# Fitting a nanobody to the helices and strand edge of a DUF4194 protein

A binder for this site has to handle several kinds of chemistry at once. Helices display oily and aromatic side chains, a nearby strand offers backbone groups for hydrogen bonding, and acidic loops lie alongside. How should greasy and polar residues be shared out across such a surface?

The target is a DUF4194 domain-containing protein from Bacteroidota, possibly just one domain of it: MENNDSKSINYDFLLSDYSQQVFSKLDYALKDGVHLQRNGSDPELYTYLERYEHELKPYYQKLFGVRLEKKGEGDEQYFFLDYHSVERSGIPEIHKHNLKNEHIIIGLIIYKIIFFDGNIELNSIKKLKQKITLDYEEYEQGLVKLIAKSSDSARVNEDDIQIDKEVEGALRQFEKLGWLYRKQDHFELLASFQRLLYVYEDVIKNIDEIIARYQ

The starting nanobody, numbered sequentially rather than by an antibody scheme: QVQLQESGGGSVQAGGSLTLSCAASGYTDNINISGWFRQAPGKENEGVAAILKETGITTYADSVKGRFTISRDNAKDTVYLRMNSLKPEDTAIYYCASSTSISFSEEAISYWGQGTQVTVSS

The predicted pose of the binder on its target:
Amino acid sequence: MENNDSKSINYDFLLSDYSQQVFSKLDYALKDGVHLQRNGSDPELYTYLERYEHELKPYYQKLFGVRLEKKGEGDEQYFFLDYHSVERSGIPEIHKHNLKNEHIIIGLIIYKIIFFDGNIELNSIKKLKQKITLDYEEYEQGLVKLIAKSSDSARVNEDDIQIDKEVEGALRQFEKLGWLYRKQDHFELLASFQRLLYVYEDVIKNIDEIIARYQ
Amino acid sequence: QVQLQESGGGSVQAGGSLTLSCAASGYTDNINISGWFRQAPGKENEGVAAILKETGITTYADSVKGRFTISRDNAKDTVYLRMNSLKPEDTAIYYCASSTSISFSEEAISYWGQGTQVTVSS
């Protein structure tokens, strides 16, 4: 419990032998956008984070302007850094690992194709691109407009948008974030890809109707 | 390691129902998706249904939508496949499968069960 007479961050946890062994690996993982859970690949990072959660939350908030979040329940709890809810950020834009809005749209479409449309075995990038093209053939203009509208750049023209290139760009960004694995034409979605669901579930279920309205 | 043990297979008449169970044991920390594949005689292995551990989201192959229901009991590390309105085409060996990813292609599967036979007679 923090002393109510002052607003301070307890940095003493960083001096422990435990922190000397674990903190830097934890900090790099979190800043790279890794989502950490007890039953994940790095349970020692989760255990450290759980022990120092009280100290780490104000540490990230005050020094970097990002929120250390905890989601899920029981054995499925996980931690990550959340840049979307930060009012001020001390992390320069070049070091932020947030998805671009246009890549979020592609991620929502991939999620819908695999989990809601029943393409449960889909693991080929070529087939994924073909599926997106086929499913949105009649709504291509709407999809292009939605991507252009969602772009962070004010100078993105609809005529310059090519769906295959947008899909490839999104997949590269997802790979960088640890949301998917890819090798040649093969891809696999990793557990952290589910982060899209917690933010965009209603959009995912209705993405086809949304795209059609932009036609 | 993780061991997957299926049960509940057997023979049934067309239109009938069966429920398969898959109990997981061992170190299940990194399992994120579980479900079922099936292989009919002379056919390739195909994904049937899967459930995400974290969200409980389910997905189904088109051939079984509306007839099959997958569910999970997290306390028991057990996944169930309730199969209703069974057809002769559903005759196959059913394999429990799980992955440390959330992809459910054969190549992404981390652990396989030994299989249980389901036979649907006309």

All structures and outcomes here are a prediction model's view of the interface, and none is a laboratory measurement.

Initially, the nanobody's CDR2 loop lies against the target's helical residues F115, L197 and Y198, while CDR3 follows the strand at E188 and L189. Substitutions always refer to the nanobody. Each mutant is built from and compared with the working design, the best so far.

## The helical face and the strand edge

I57G+I102L, in CDR2 and CDR3 respectively, ranks far lower than the start. I57 had rested against the target's L197, while I102 paired its backbone with L189 and nestled among F115, L189, F193 and Q194. The model cannot place this mutant reliably. Glycine removes a hydrophobic side chain and loosens the loop, a plausible cost.

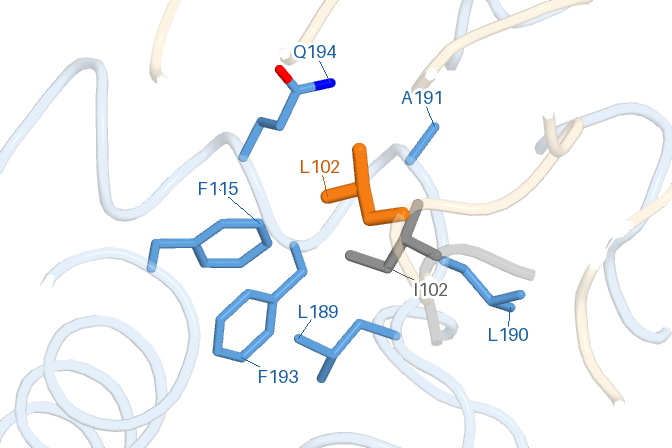
I102L beside target F115, L189, F193 and Q194, with the old side chain in gray, the new one in orange and target residues in blue. Here and below, any dashes link polar atoms that lie close in one sampled model; a bond that most other predictions lack is treated as absent in the text.

T55F+I102L comes out ahead in the prediction and becomes the working design. In CDR2, T55 touched the target's L197; phenylalanine covers Y198 too, as suits a broad nonpolar ring. L102 keeps the backbone bond to L189 and contact with F193 and Q194, but leaves F115. The nanobody's E54 loses its hydrogen bond to Q194. Credit cannot be divided, but L102 is evidently tolerable, casting suspicion on G57 in the previous mutant.

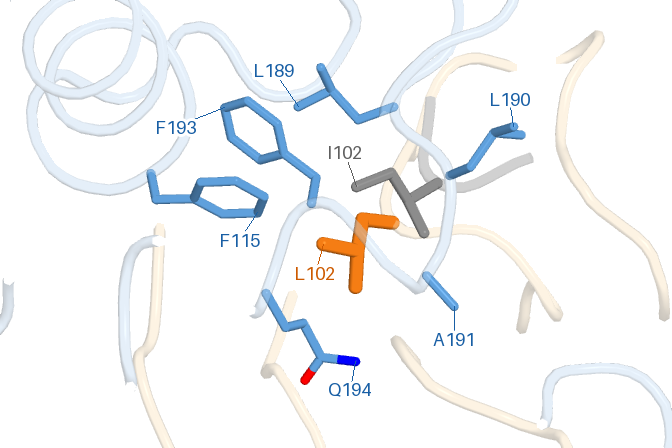
I102L with target F115, L189, F193 and Q194.

T59I+S103Y is a much poorer predicted binder. Both positions had hydrogen-bonded to target backbone: T59 in CDR2 to I114 and F115, and S103 in CDR3 to L189. No trustworthy pose emerges. Isoleucine has no hydroxyl and tyrosine holds its own much farther out, so both bonding arrangements may be disrupted.

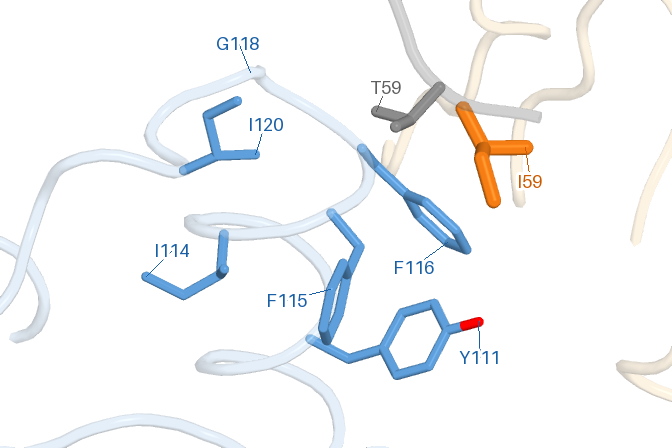
T59I near target I114, F115 and I120.

T58Q+L102H also falls far behind in the prediction, with no dependable placement. T58, in CDR2, only grazed the target's F115, whereas L102 sat against L189 and F193. A polar imidazole in that oily setting is the likelier problem, though the two changes are not separated.

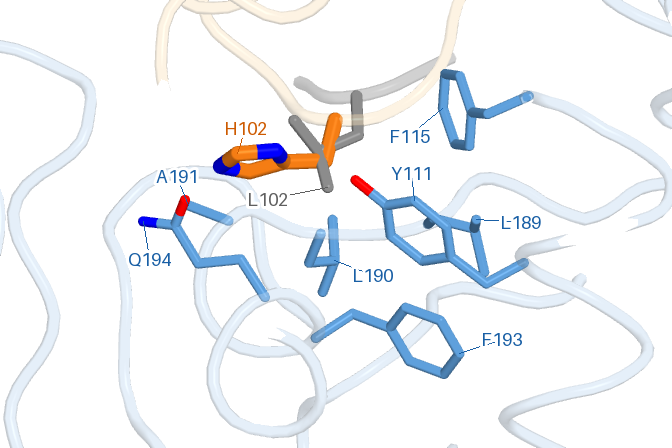
L102H among target L189, F193 and Q194.

With I57V+S103A, the ranking drops sharply, although both changes are small. Valine shortens a side chain that by now leans on the target's Y111. Alanine removes the hydroxyl from a serine that lay against E188 and bonded to the L189 backbone. The complex is too uncertain to show which loss matters.

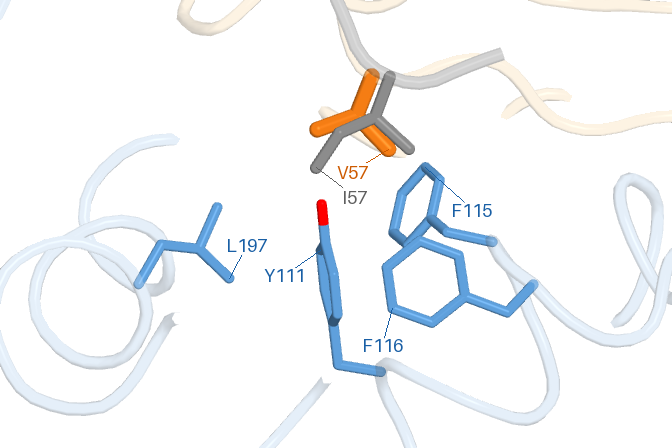
I57V beside target Y111, F115, F116 and L197.

## CDR2 and its neighbors

T58I+T59V ranks worse. Position 58 merely brushes the target's F115 before and after. V59 keeps threonine's contact with F115 and I120 and adds G118, but the hydrogen bonds to the I114 and F115 backbone disappear. Since valine is nearly threonine's shape, the missing hydroxyl is a reasonable explanation.

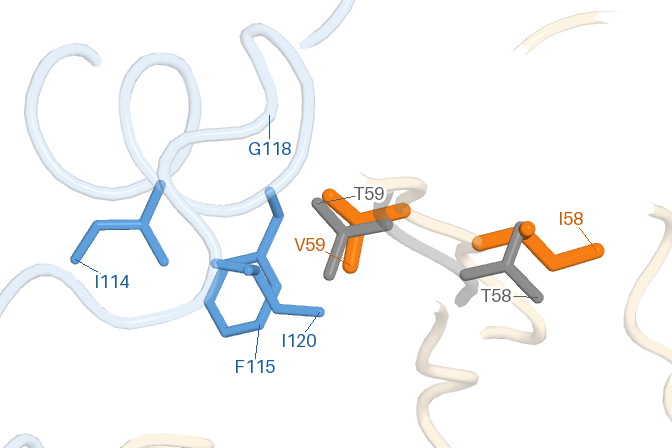
T59V and T58I near target I114, F115, G118 and I120.

E54I+E106S ranks higher, and both substitutions enter the working design. In CDR2, E54 had hydrogen-bonded to the target's Y198; isoleucine gives up that bond and lies against both L197 and Y198. Position 106, in CDR3, only skims E121 with either residue. Hydrophobic coverage may help, as may removing negative charge near an acidic surface.

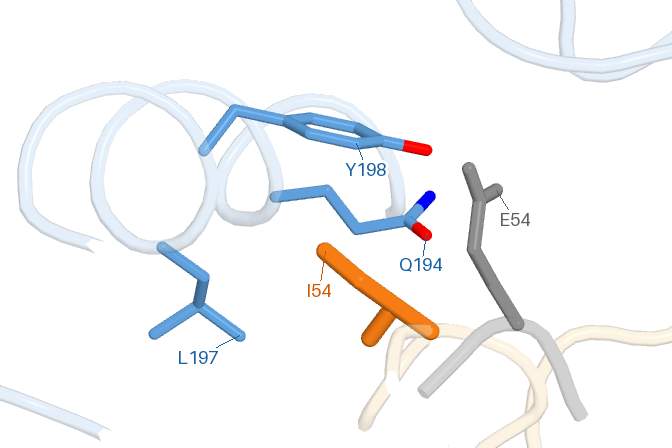
E54I beside target Q194, L197 and Y198.

F55V+I57F leaves the design far behind in the prediction, and its pose is unresolved. F55 had spread across the target's L197, Y198 and E201, while I57 met Y111. Valine probably cannot span the first patch, and a ring may crowd the second.

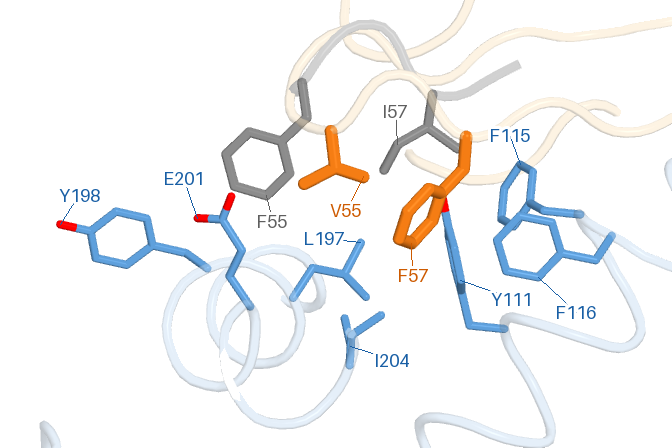
I57F and F55V with target Y111, L197, Y198 and E201.

I57F+L102G likewise ranks much lower and cannot be placed with confidence. The ring again replaces the isoleucine facing the target's Y111. Glycine could still make the backbone bond to L189, but it has no side chain to set against F193, and its flexibility may weaken the pairing.

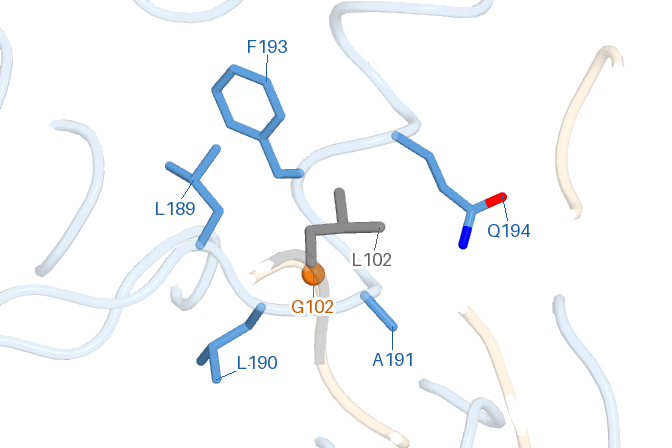
L102G beside target L189, F193 and Q194.

For I54P+E107V, the prediction is far poorer. Proline contacts the target's Q194 in place of L197 and Y198, and it constrains the CDR2 backbone. In CDR3, valine loses E107's hydrogen bond to N123 and only glances off N123, H186 and E188. Either loss could contribute.

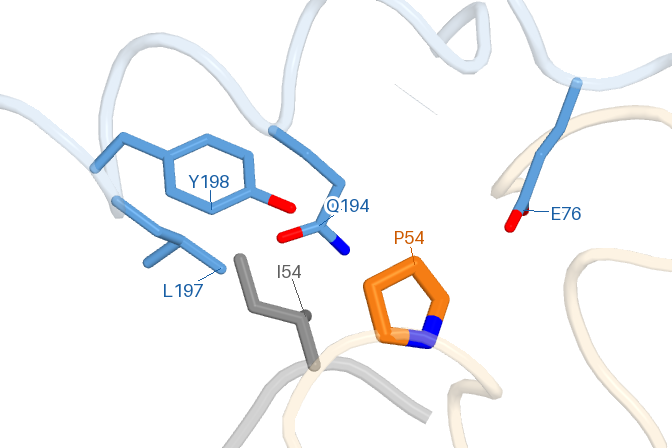
I54P with target E76, Q194, L197 and Y198.

## CDR3 along the strand, CDR2 across the helices

S99N+S101G, both in CDR3, is a better predicted binder and is carried forward. Position 99 makes no lasting target contact either way. G101 lightly touches L190 as well as the L189 and A191 that serine reached, while the nanobody's T59 loses its bond to the I114 backbone. These contacts do not explain the gain; a more comfortable loop shape is one possibility.

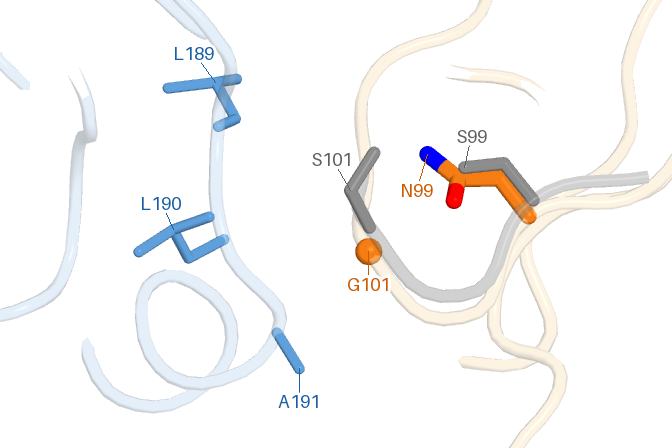
S101G and S99N near target L189, L190 and A191.

F55Y+L102M ranks about level, so the working design stays. F55 by now contacts the target's L197, Y198, E201 and K205; tyrosine retains E201 and hydrogen-bonds to the L197 backbone. Flexible, nonpolar methionine preserves leucine's interactions and adds L190 and A191. Both may be acceptable, or a gain may offset a loss.

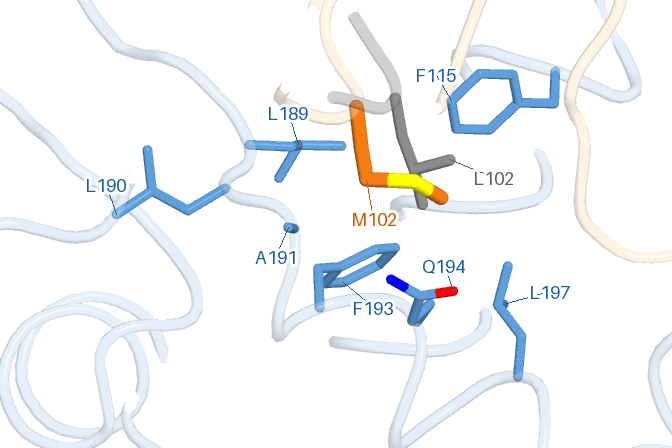
L102M among target L189, L190, A191, F193 and Q194.

F55Q+L102I comes out behind in the prediction. Glutamine hydrogen-bonds to the target's Q194 and touches L197, but abandons Y198, E201 and K205. I102 keeps leucine's contacts and adds Y111 and F115. CDR2 also rearranges: I54 leaves L197 and Y198, I57 trades Y111 for F116 and L197, and T59 regains its bond to I114. The new contacts apparently do not make up for the lost hydrophobic cover.

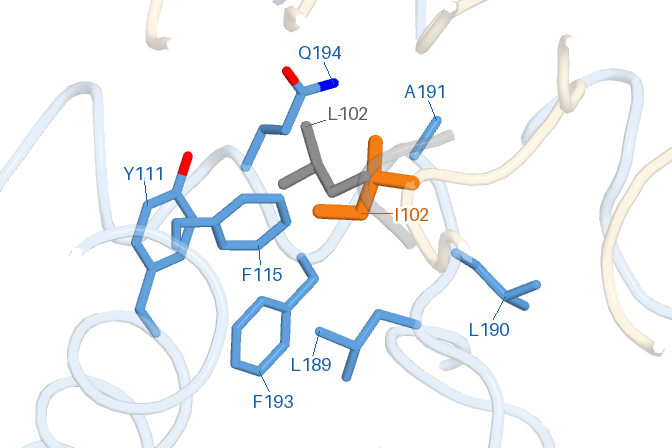
L102I with target Y111, F115, L189 and F193.

N32S+F55G ranks far worse. In CDR1, N32's hydrogen bond to the target's Q194 gives way to a backbone bond between S32 and E76. G55 holds none of the ring's contacts, and neighboring I54 loses L197, suggesting that the ring also helps seat its neighbor.

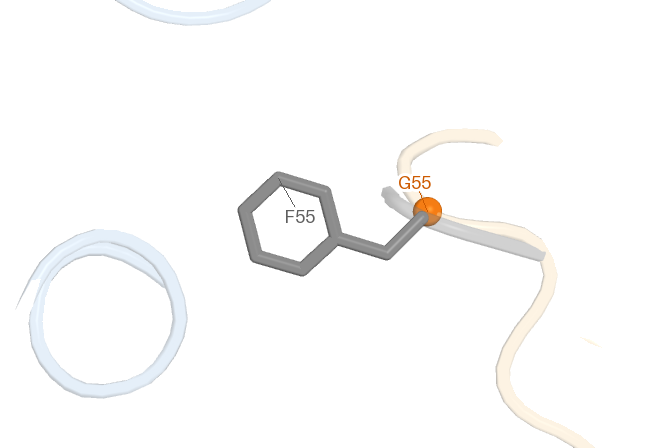
F55G, with the old binder laid onto the new pose and no target residue close enough to draw.

F55P+S105T is also a much poorer predicted binder, with no reliable pose. Proline replaces the ring spanning the target's L197, Y198, E201 and K205, and may distort CDR2. Threonine adds a branch in CDR3 where serine fitted against E121 and N123.

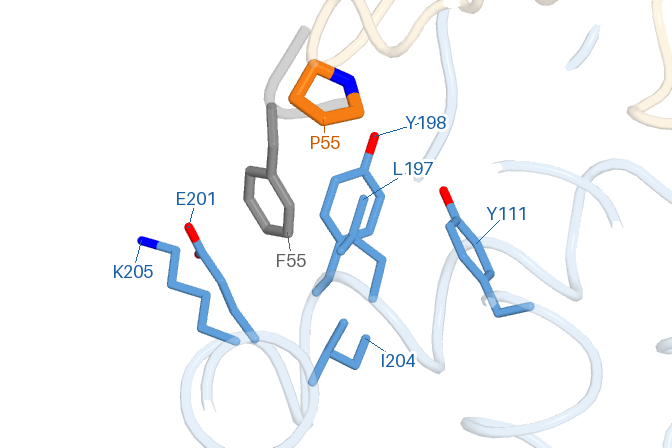
F55P near target L197, Y198, E201 and K205.

The CDR3 pair F104L+S105M ranks much lower. F104 had rested on the target's I120, and S105 against E121 and N123. The model gives no convincing arrangement, but leucine offers less flat surface, and methionine may be too long and greasy for that polar loop.

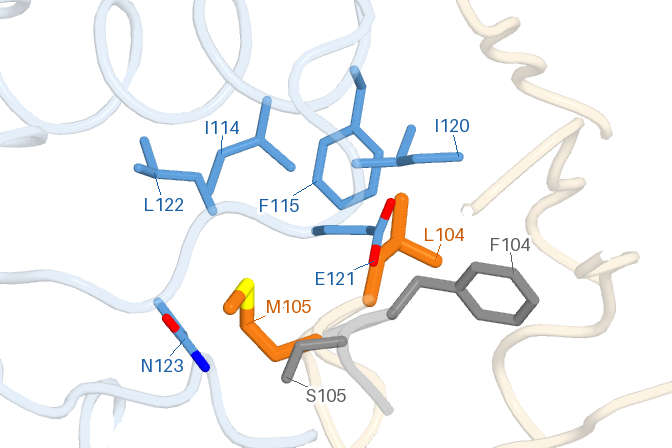
S105M and F104L, laid onto the earlier design's pose, beside target I120, E121 and N123.

F55T+L102I restores the starting residues at both positions and falls far behind in the prediction. T55 scarcely reaches the target's L197, which I54 also loses, while I57 picks up F116. I102 retains leucine's interactions and adds F115. This mutant differs from F55Q+L102I only at position 55, so its steeper fall implicates threonine, perhaps because of its short reach.

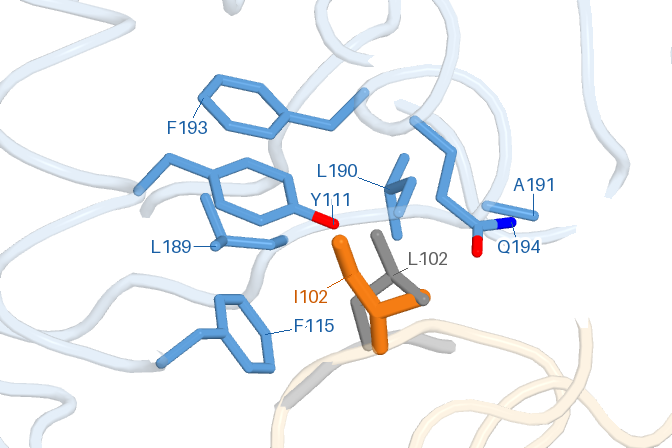
L102I beside target Y111, F115, L189 and F193.

L52N+L102F ranks far lower, and its placement is uncertain. Asparagine puts a polar amide in CDR2 where leucine met the target's F115. Phenylalanine is hydrophobic, but may be too bulky and rigid for the space by L189 and F193.

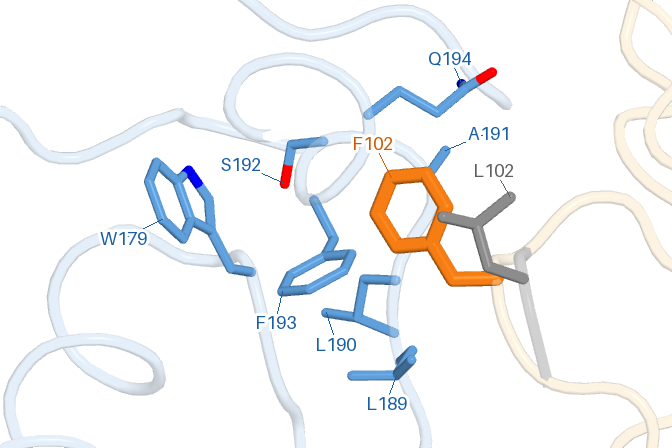
L102F, laid onto the earlier design's pose, near target W179, L189, F193 and Q194.

## The assembled interface

The best design carries E54I+T55F+S99N+S101G+I102L+E106S. It ranks far higher than the start, and its predicted interface is confident.

Its sequence: QVQLQESGGGSVQAGGSLTLSCAASGYTDNINISGWFRQAPGKENEGVAAILKIFGITTYADSVKGRFTISRDNAKDTVYLRMNSLKPEDTAIYYCASNTGLSFSSEAISYWGQGTQVTVSS

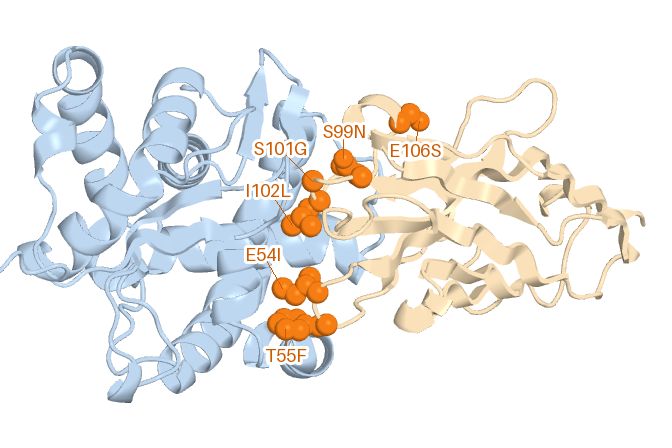
The whole final complex, with the target in pale blue, the binder in pale orange and side chains that differ from the start as orange spheres.

## What this target wants

The predictions favor hydrophobic cover on the helices. The nanobody's I54 and F55 share the target's L197 and Y198, with the ring extending to E201 and K205. L52 meets F115, and I57 meets Y111 and I204. Aromatic side chains look best at 55, where tyrosine also appears tolerable. Every mutant that changed I57 ranked far lower, though each carried a second substitution.

At the strand, the predictions favor a medium-sized nonpolar residue at 102, leucine or possibly methionine, lying against F193 while its backbone pairs with L189. Mutants with glycine, histidine or phenylalanine there fared badly.

Around these patches, they favor keeping small hydroxyl residues at 59 and 103, which bond to the target backbone at F115 and L189. N32 bonds to Q194, T100 to E76 and E107 to N123, while F104 covers I120 and S105 fits beside E121. The framework contributes too, with F37 and G47 at E121 and K65 at the D117 backbone. The nanobody's D29 remains close to the like-charged E73, an untested liability.

The predictions argue against shrinking the ring at 55, putting proline at 54 or 55, and removing or displacing those backbone-binding hydroxyls. Because substitutions came in pairs, each single-position preference remains an inference.